The binder covers a mostly helical surface of 4a-hydroxytetrahydrobiopterin dehydratase from flowering plants (Mesangiospermae), where hydrophobic side chains lie among acidic residues and lysines.

The target sequence, possibly one domain of the protein: MTEESANELISKVDGWTLVNEGGTSKIKRSWKVKSFTKGLEMFQLIADIAEAEGHHPDLHLVGWNNVTVEIWTHAAGGLTENDFILAAKINDLDLHHLLRKKVTA

The starting binder, a nanobody (VHH): QLQLVESGGGLVQPGGSLRLSCEASGFLLSNNANGWYRQAPGKQRELVALIIIKGTTFYADSVKGRFTISRDNAKNTVYLQMNSLRPEDTAIYYCAAEGPYYYPGIIYWGKGTPVTVSS

Here is the predicted structure of the unmutated complex.
């Protein structure tokens, strides 16, 4: 996937960022969840989407409440449009009940 | 009963246009990601166009610039406008909705509407 195509597609998925790690282009998004078990609930919702898509992200739960999801296509060694479709479907999830009240007023 | 009913398929000449419609009953399309898929004889079903709940759209490379997905929430209907049709667009076109609001990963399918592009 070209840099131009990735830049266009990333604008379609709020909250996701383009990164390059070890020469591999990925997209990722992070959340702060209410608890460790709420992070696991988020992962189950994401897993249901990923199984239906046949496309699986990397899921990280670190420091008990910091969730990071990374998406890339292993067979392509980088990004494909399917990575952005998965990110968009994850964005459609109603996650507010799992997330820590964030923008601490 | 959850139901998706496609219409608007038919025979059209190369370069022509068709507009497919898919009306949902038993649930709101606006609470789902909605897609159009197609299956040509001897081929796997492939995604053609997708519109997610928040309205962002995606297209297969083979149809970009020729096909447009849209949704009319008041009519609970999703559309596929197909322009500049080619013989390789010949397939059965299926409407899909991905899961009711709280059931991610479950895909509901319509029965399909055939599209034939030939002279």
């Amino acid at each position: 996937m070209t840099e131009e195509s990735a830049n266009e597609l990333i604008s379609k998925v709020d909250g996701w960022t383009l990164v390059n790690e070890g020469g591999t282009s990925k997209i990722k998004r992070s959340w702060k969840v209410k608890s460790f078990t709420k992070g696991l609930e988020m992962f189950q919702l994401i897993a249901d989407i990923a199984e239906a898509e046949g496309h699986h992200p990397d899921l990280h739960l670190v420091g008990w409440n910091n969730v990071t999801v990374e998406i890339w296509t292993h067979a392509a060694g980088g990004l494909t449009e399917n990575d952005f479709i998965l990110a968009a479907k994850i964005n459609d999830l109603d996650l507010h009940h799992l997330l820590r009240k964030k923008v601490t007023a | 009963q959850l139901q998706l009913v496609e219409s608007g398929g038919g025979l059209v000449q190369p370069g022509g246009s068709l507009r497919l419609s898919c009306e949902a009953s038993g649930f709101l399309l606006s609470n789902n990601a909605n897609g159009w898929y197609r299956q040509a004889p001897g081929k796997q079903r492939e995604l053609v166009a997708l519109i997610i709940i928040k309205g962002t759209t995606f297209y297969a490379d083979s149809v970009k610039g020729r096909f447009t997905i849209s949704r009319d929430n008041a009519k609970n209907t999703v559309y596929l406008q197909m322009n500049s049709l080619r013989p390789e667009d010949t397939a059965i076109y299926y409407c899909a909705a991905e899961g009711p609001y709280y059931y991610p990963g479950i895909i509901y399918w319509g029965k399909g509407t055939p599209v034939t592009v030939s002279s």

Numbering is sequential along each chain and follows no antibody scheme. Every structure and every effect on binding here is computed, not measured, and reflects how a structure prediction model judges the interface. Each mutant carries an edit to the binder and is compared with the incumbent, the best design so far.

## Mutant 1

Q: Tyr59 in CDR2 only grazes the target's Glu81. What does p.Tyr59Asn do?

A: The edit is predicted to be tolerated, with no real gain, so the starting design remains the incumbent. Asn59 is just as marginal a partner for Glu81, suggesting that this side chain contributes little.

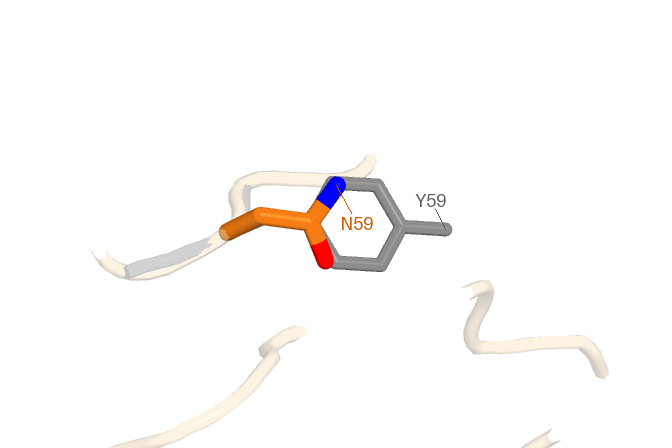
The p.Tyr59Asn site, with no target residue near enough to draw; close-ups show the old side chain in gray, the new one in orange and target residues in blue. Throughout, dashed lines are the polar contacts of just the one model drawn; the discussion ignores those that don't recur across predictions.

## Mutant 2

Q: Ile53 in CDR2 rests against the target's Asp92 and hydrogen-bonds to it through the binder backbone. How does p.Ile53Trp fare?

A: The predicted effect is strongly negative, and Ile53 stays. The model cannot place the binder reliably, perhaps because the broad, rigid indole does not fit beside Asp92.

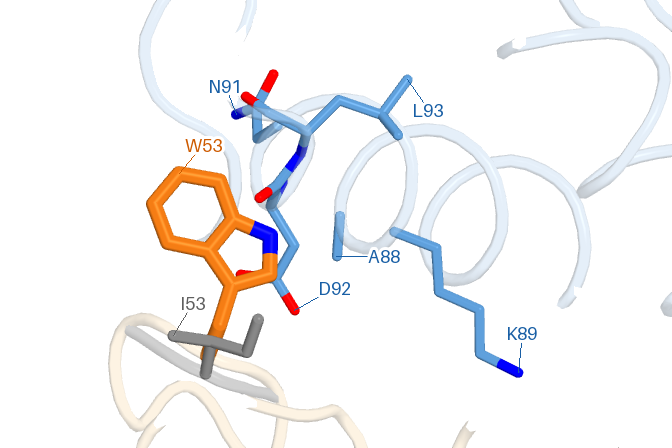
The p.Ile53Trp mutant overlaid on the incumbent's pose, with target Ala88, Lys89, Asn91, Asp92 and Leu93.

## Mutant 3

Q: Gly105 in CDR3 lightly brushes the target's Asp48, Ile49 and Ala52. What follows from p.Gly105Lys?

A: Predicted affinity is higher, and this mutant becomes the incumbent. Lys105 lies against Ala52 and forms a salt bridge with target Glu53, which probably outweighs repulsion from nearby target Lys89. The pose also shifts: binder Ile52, Phe58 and Tyr101 gain contact with target Lys89, Glu81 and Ile49, respectively. Binder Ile53 loses its packing against target Asp92, and binder Lys64 its salt bridge to Glu81.

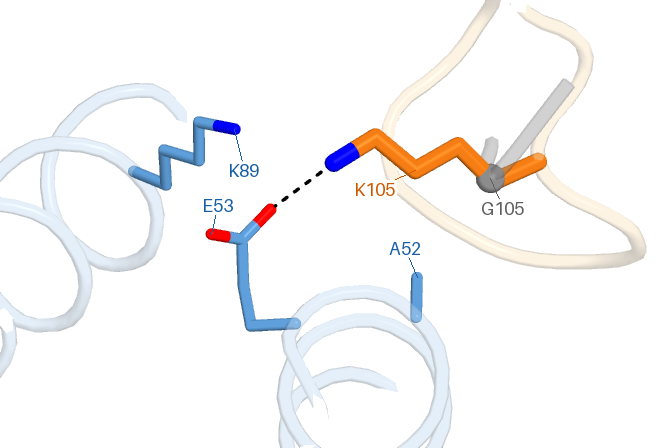
The p.Gly105Lys site with target Ala52, Glu53 and Lys89, the earlier binder overlaid on the new pose.

## Mutant 4

Q: Lys54 in CDR2 touches the target's Asp92 and offers it a backbone hydrogen bond. What happens with p.Lys54His?

A: The modelled interface deteriorates, so lysine is kept. His54 still touches Asp92, but hydrogen-bonds through its side chain instead. Being mostly neutral, histidine probably complements this acidic spot less well.

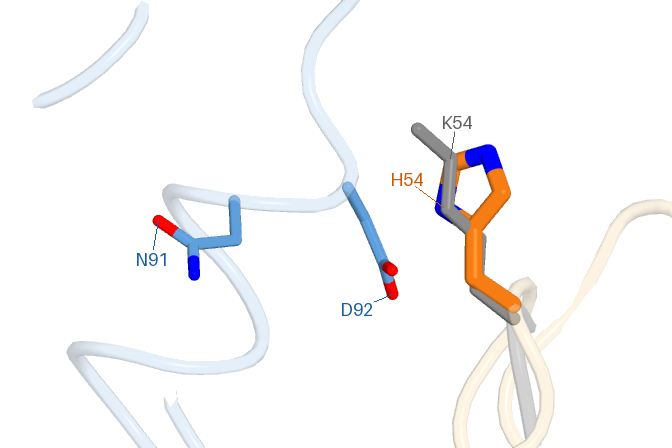
The p.Lys54His site beside target Asn91 and Asp92.

## Mutant 5

Q: The same Lys54, set against target Asp92, has its charge reversed by p.Lys54Glu. What is the result?

A: This is predicted to be severely damaging and is dropped. No dependable pose emerges. Repulsion from Asp92 is a plausible cause, consistent with the milder penalty for histidine.

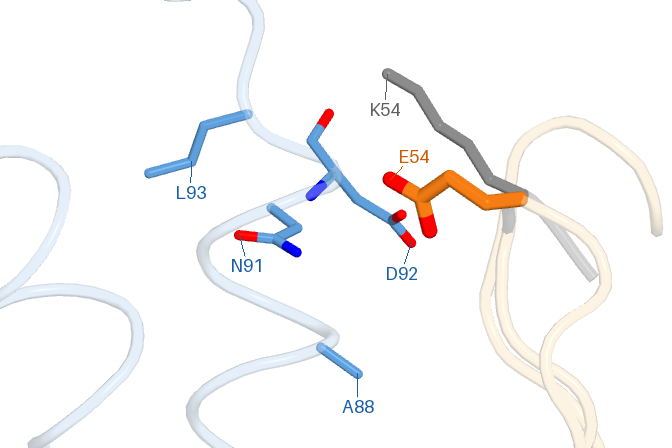
The p.Lys54Glu mutant overlaid on the incumbent's pose, with target Ala88, Asn91, Asp92 and Leu93.

## Mutant 6

Q: Phe58 in CDR2 nestles among the target's Leu9, Glu81, Phe84, Ile85 and Ala88. What does p.Phe58Tyr bring?

A: Predicted affinity is far lower, and Phe58 stays. The binder's placement becomes uncertain. Tyrosine adds only a hydroxyl, so this largely hydrophobic patch may lack either room or a hydrogen-bond partner for it.

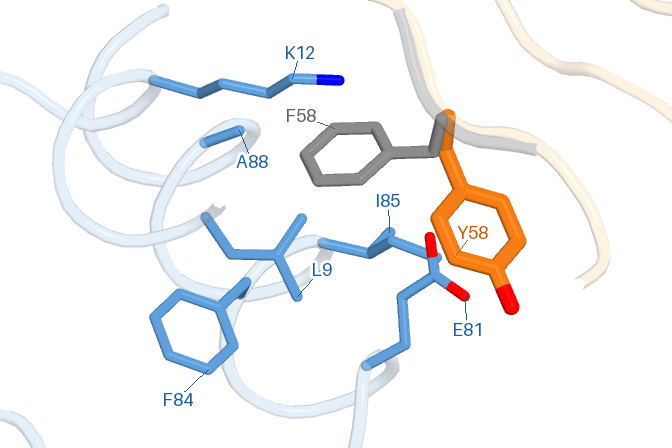
The p.Phe58Tyr mutant overlaid on the incumbent's pose, with target Leu9, Lys12, Glu81, Phe84, Ile85 and Ala88.

## Mutant 7

Q: Tyr102 in CDR3 leans on the target's Asp48. How does p.Tyr102Arg compare?

A: It is predicted to be advantageous, and Arg102 joins Lys105 in the incumbent. Arginine keeps the Asp48 contact, while binder Ile53 regains packing against target Asp92 and binder Thr56 meets target Ala88. A positive charge likely suits the acidic neighbourhood, although Arg102 forms no salt bridge in this model.

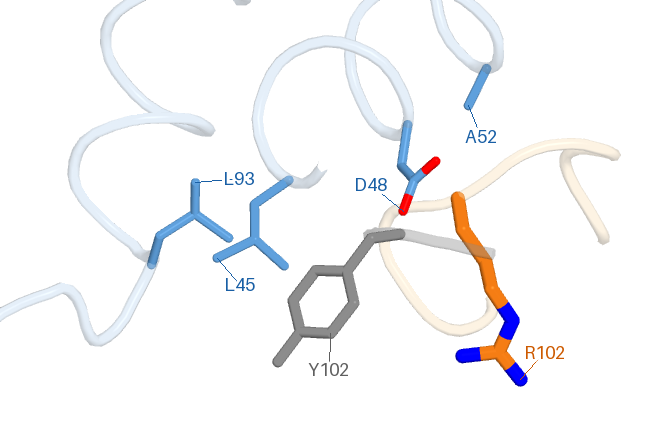
The p.Tyr102Arg site with target Leu45, Asp48, Ala52 and Leu93.

## Mutant 8

Q: Tyr101 in CDR3 contacts the target's Ile49, Lys89 and Asp92, hydrogen-bonding to the last. What comes of p.Tyr101Gly?

A: The modelled interface deteriorates sharply, and the edit is discarded. Gly101 has no stable contact with the target. Binder Ile53 loses its hold on Asp92, and binder Lys54 its hydrogen bond to the backbone of target Asn91. A new salt bridge from binder Arg102 to target Asp48 does not compensate. The tyrosine seems both to grip the target and to steady CDR2.

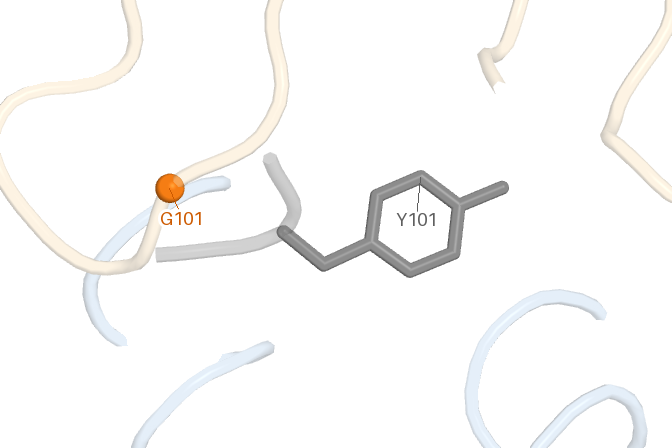
The p.Tyr101Gly site, the earlier binder overlaid on the new pose, with no target residue near enough to draw.

## Mutant 9

Q: Lys105 in CDR3 touches target Ala52 and pairs with target Glu53. What does p.Lys105Tyr change?

A: The predicted effect is strongly negative, so Lys105 remains. Tyr105 spreads over target Asp48, Ile49 and Ala52, and its backbone hydrogen-bonds to Asp48, but the salt bridge is gone. Binder Lys54 lets go of target Asp92, and binder Leu50 replaces Ile52 against target Lys89. The added packing apparently cannot repay these losses.

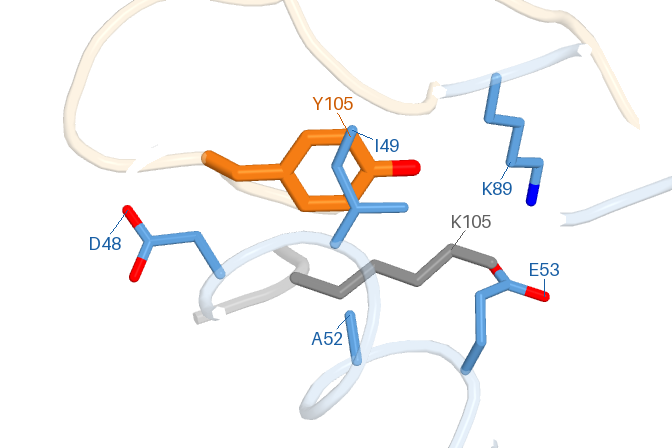
The p.Lys105Tyr site with target Asp48, Ile49, Ala52, Glu53 and Lys89, the earlier binder overlaid on the new pose.

## Mutant 10

Q: Tyr103 in CDR3 lies across the target's Glu51 and Ala52. What is the effect of p.Tyr103Arg?

A: Predicted affinity is much lower, and tyrosine is retained. Arg103 touches Glu51 and forms a salt bridge with it but leaves Ala52, while binder Ile53 loses packing against target Asp92. The ring's coverage of the helix may be worth more than an ion pair that competes with water.

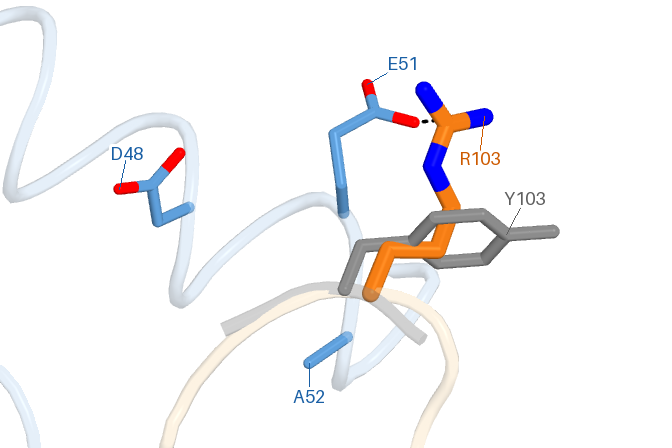
The p.Tyr103Arg site with target Asp48, Glu51 and Ala52.

## Mutant 11

Q: Ile53 in CDR2 holds target Asp92 by packing and a backbone hydrogen bond. How does p.Ile53Arg perform?

A: Predicted affinity is about the same, and the incumbent stands. Arg53 lies against Asp92 and hydrogen-bonds to that residue's backbone. Binder Ile52 loses its packing with Asp92, binder Lys54 its backbone bond to it, and binder Thr56 its contact with target Ala88. Favorable charge may offset these losses.

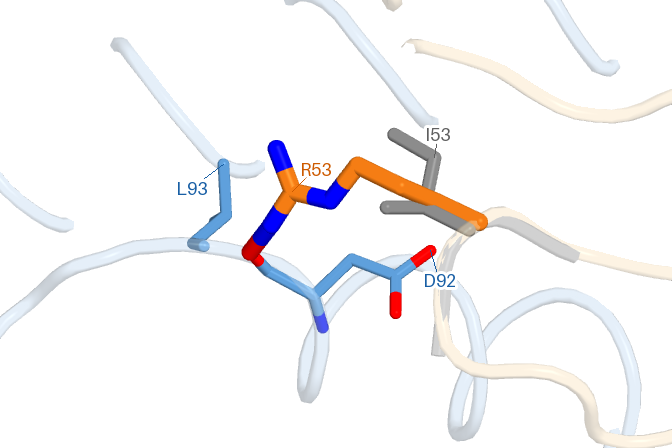
The p.Ile53Arg site beside target Asp92 and Leu93.

## Mutant 12

Q: Tyr101 in CDR3 sits against target Ile49, Lys89 and Asp92, with a hydrogen bond to Asp92. What about p.Tyr101His?

A: The edit is predicted to be highly damaging and is left behind. His101 keeps Ile49 and Lys89 but no longer reaches Asp92. Binder Ile53 and Lys54 each lose part of their hold on Asp92, and binder Thr56 leaves target Ala88, although the backbone of binder Tyr59 gains a hydrogen bond to target Glu81. Taken with the glycine result, this suggests that tyrosine's length and hydroxyl matter.

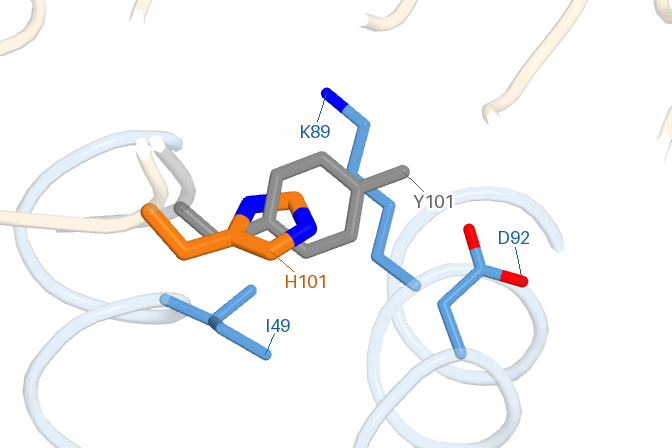
The p.Tyr101His site with target Ile49, Lys89 and Asp92.

## Mutant 13

Q: Ile52 in CDR2 presses against the target's Ala88, Lys89 and Asp92. Where does p.Ile52Thr lead?

A: The modelled interface improves, and Thr52 is carried forward with Arg102 and Lys105. Threonine only skims the same target residues, so the contacts do not explain the gain. A smaller, more polar side chain may sit more easily beside charged neighbours.

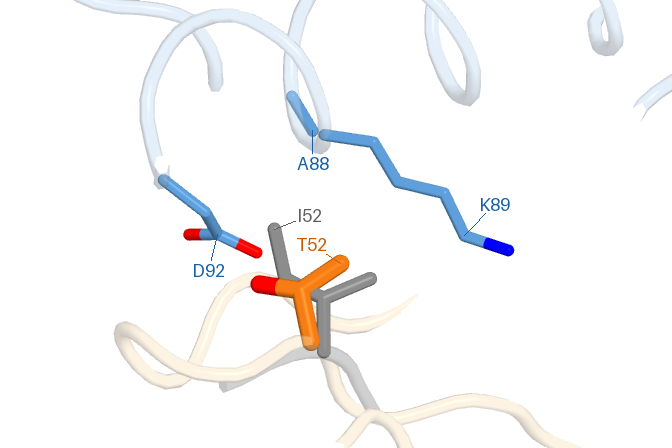
The p.Ile52Thr site with target Ala88, Lys89 and Asp92.

## Mutant 14

Q: With Thr52 beside it, binder Ile53 still has its packing and backbone hydrogen bond to target Asp92. What does p.Ile53Arg do in this setting?

A: The predicted effect is again neutral, and the edit is not adopted. Arg53 preserves both interactions. Binder Tyr103 gains a backbone-to-backbone hydrogen bond with target Asp48, while binder Lys54 loses its hydrogen bonds to target Asn91 and Asp92. These changes may roughly cancel.

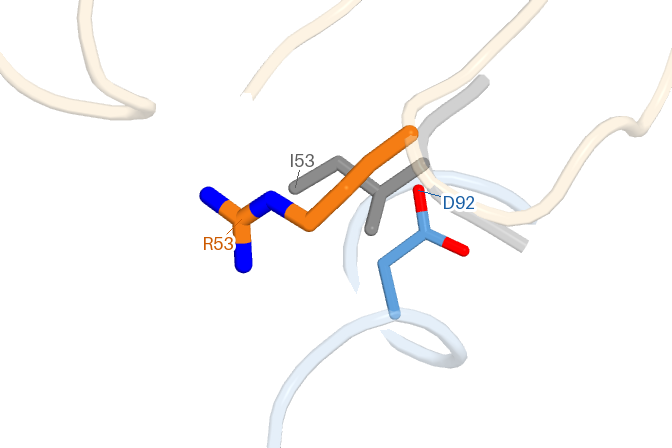
The p.Ile53Arg site beside target Asp92.

## Mutant 15

Q: Leu50 in CDR2 meets the target's Ile85. How does p.Leu50Val turn out?

A: Predicted affinity is far lower, so Leu50 stays. Val50 still touches Ile85, while binder Arg102 parts from target Asp48. The contacts hardly account for so large an effect; the shorter, beta-branched valine may alter how the binder seats.

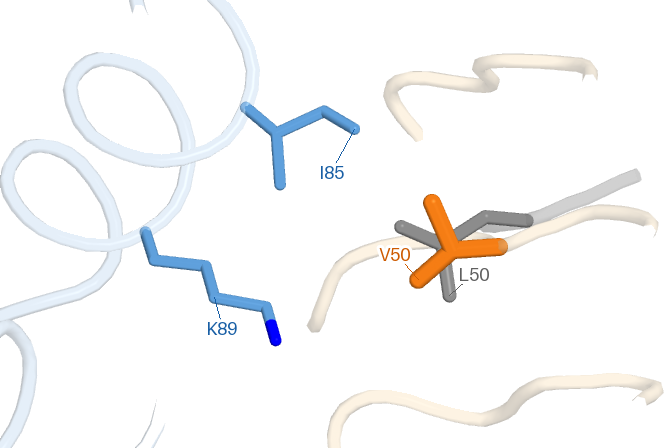
The p.Leu50Val site with target Ile85 and Lys89.

## Mutant 16

Q: Binder Ile53 rests on target Asp92, with its backbone hydrogen-bonded there. What results from p.Ile53Lys?

A: Lysine is predicted to be tolerated without benefit, leaving the incumbent in place. Lys53 keeps both interactions, but binder Lys54 loses its hydrogen bonds to target Asn91 and Asp92. Flexible side chains seem to fit here where tryptophan does not, perhaps because they can bend aside.

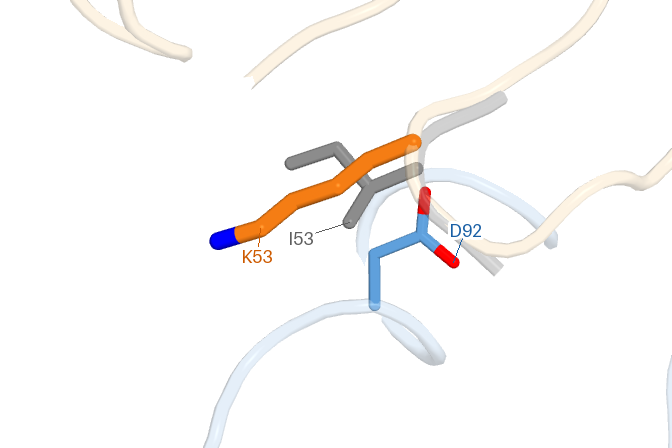
The p.Ile53Lys site beside target Asp92.

## Mutant 17

Q: Thr52 in CDR2 makes only glancing contact with target Ala88, Lys89 and Asp92. What happens with p.Thr52Glu?

A: The predicted effect is large and negative, and threonine is kept. The model settles on no convincing arrangement. Glutamate probably brings both bulk and negative charge too close to Asp92, at a position that seems to prefer something small and neutral.

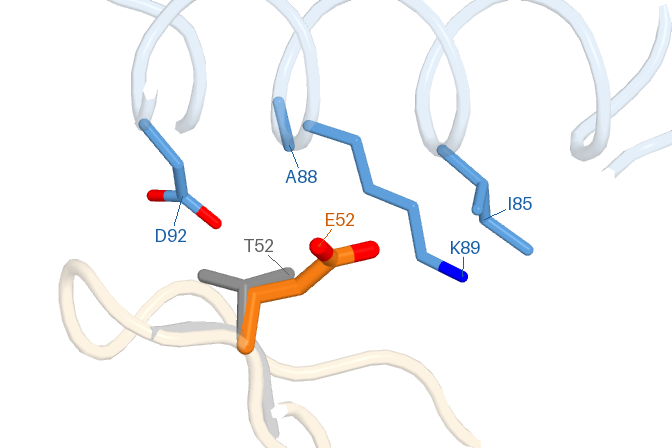
The p.Thr52Glu mutant overlaid on the incumbent's pose, with target Ile85, Ala88, Lys89 and Asp92.

## Mutant 18

Q: Binder Lys105 contacts target Ala52 and bridges to target Glu53, close to the like charge of target Lys89. How does p.Lys105Thr fare?

A: The modelled interface deteriorates greatly, and Lys105 is retained. Thr105 keeps only Ala52, and binder Arg102 loses contact with target Asp48. As with tyrosine, giving up the salt bridge appears to cost more than relief from Lys89 returns.

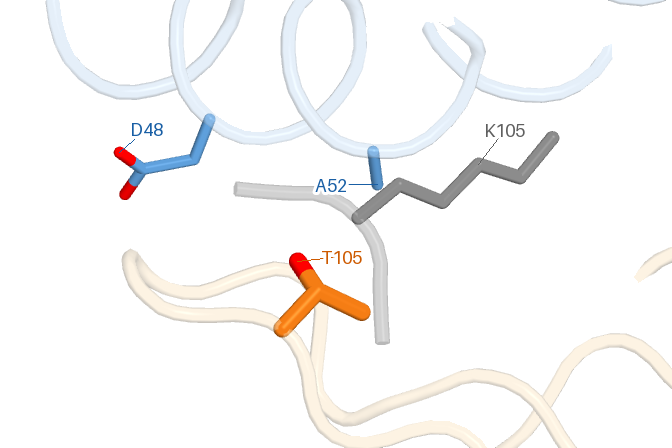
The p.Lys105Thr site with target Asp48 and Ala52, the earlier binder overlaid on the new pose.

## What the target wants

The best design overall is p.Ile52Thr+p.Tyr102Arg+p.Gly105Lys, with a confidently modelled interface and far higher predicted affinity than the start.

Its sequence: QLQLVESGGGLVQPGGSLRLSCEASGFLLSNNANGWYRQAPGKQRELVALITIKGTTFYADSVKGRFTISRDNAKNTVYLQMNSLRPEDTAIYYCAAEGPYRYPKIIYWGKGTPVTVSS

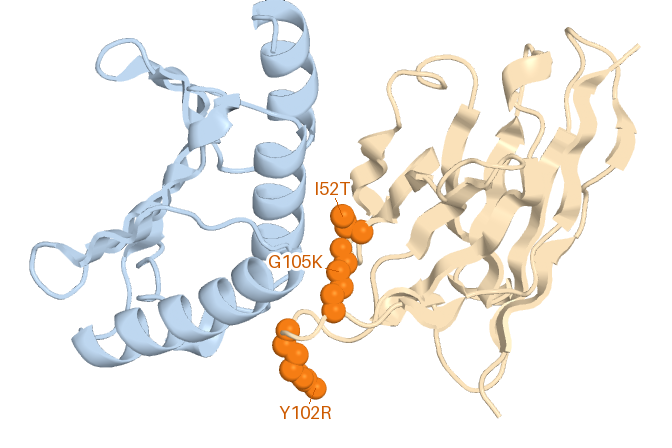
The whole final complex, with the target in pale blue, the binder in pale orange and side chains that differ from the start as orange spheres.

In CDR2, the predictions favor closely fitted hydrophobic side chains: Phe58 on the patch around target Leu9, Phe84, Ile85 and Ala88, and Leu50 against Ile85. Near target Asp92, they favor a small, neutral threonine at binder position 52 and a positive lysine at 54. Position 53 accepts isoleucine, arginine or lysine about equally.

In CDR3, they favor Tyr101, which spans target Ile49, Lys89 and Asp92, and Tyr103, which covers target Glu51 and Ala52. Positive charge is preferred at particular places, with Arg102 beside target Asp48 and Lys105 paired with target Glu53.

The predictions argue against glutamate at binder positions 52 and 54, tryptophan at 53, an uncharged residue at 105, a smaller residue at 101, and trading the ring at 103 for a salt bridge. Even conservative edits at the hydrophobic contacts, such as adding a hydroxyl at 58 or shortening the side chain at 50, are predicted to be highly damaging.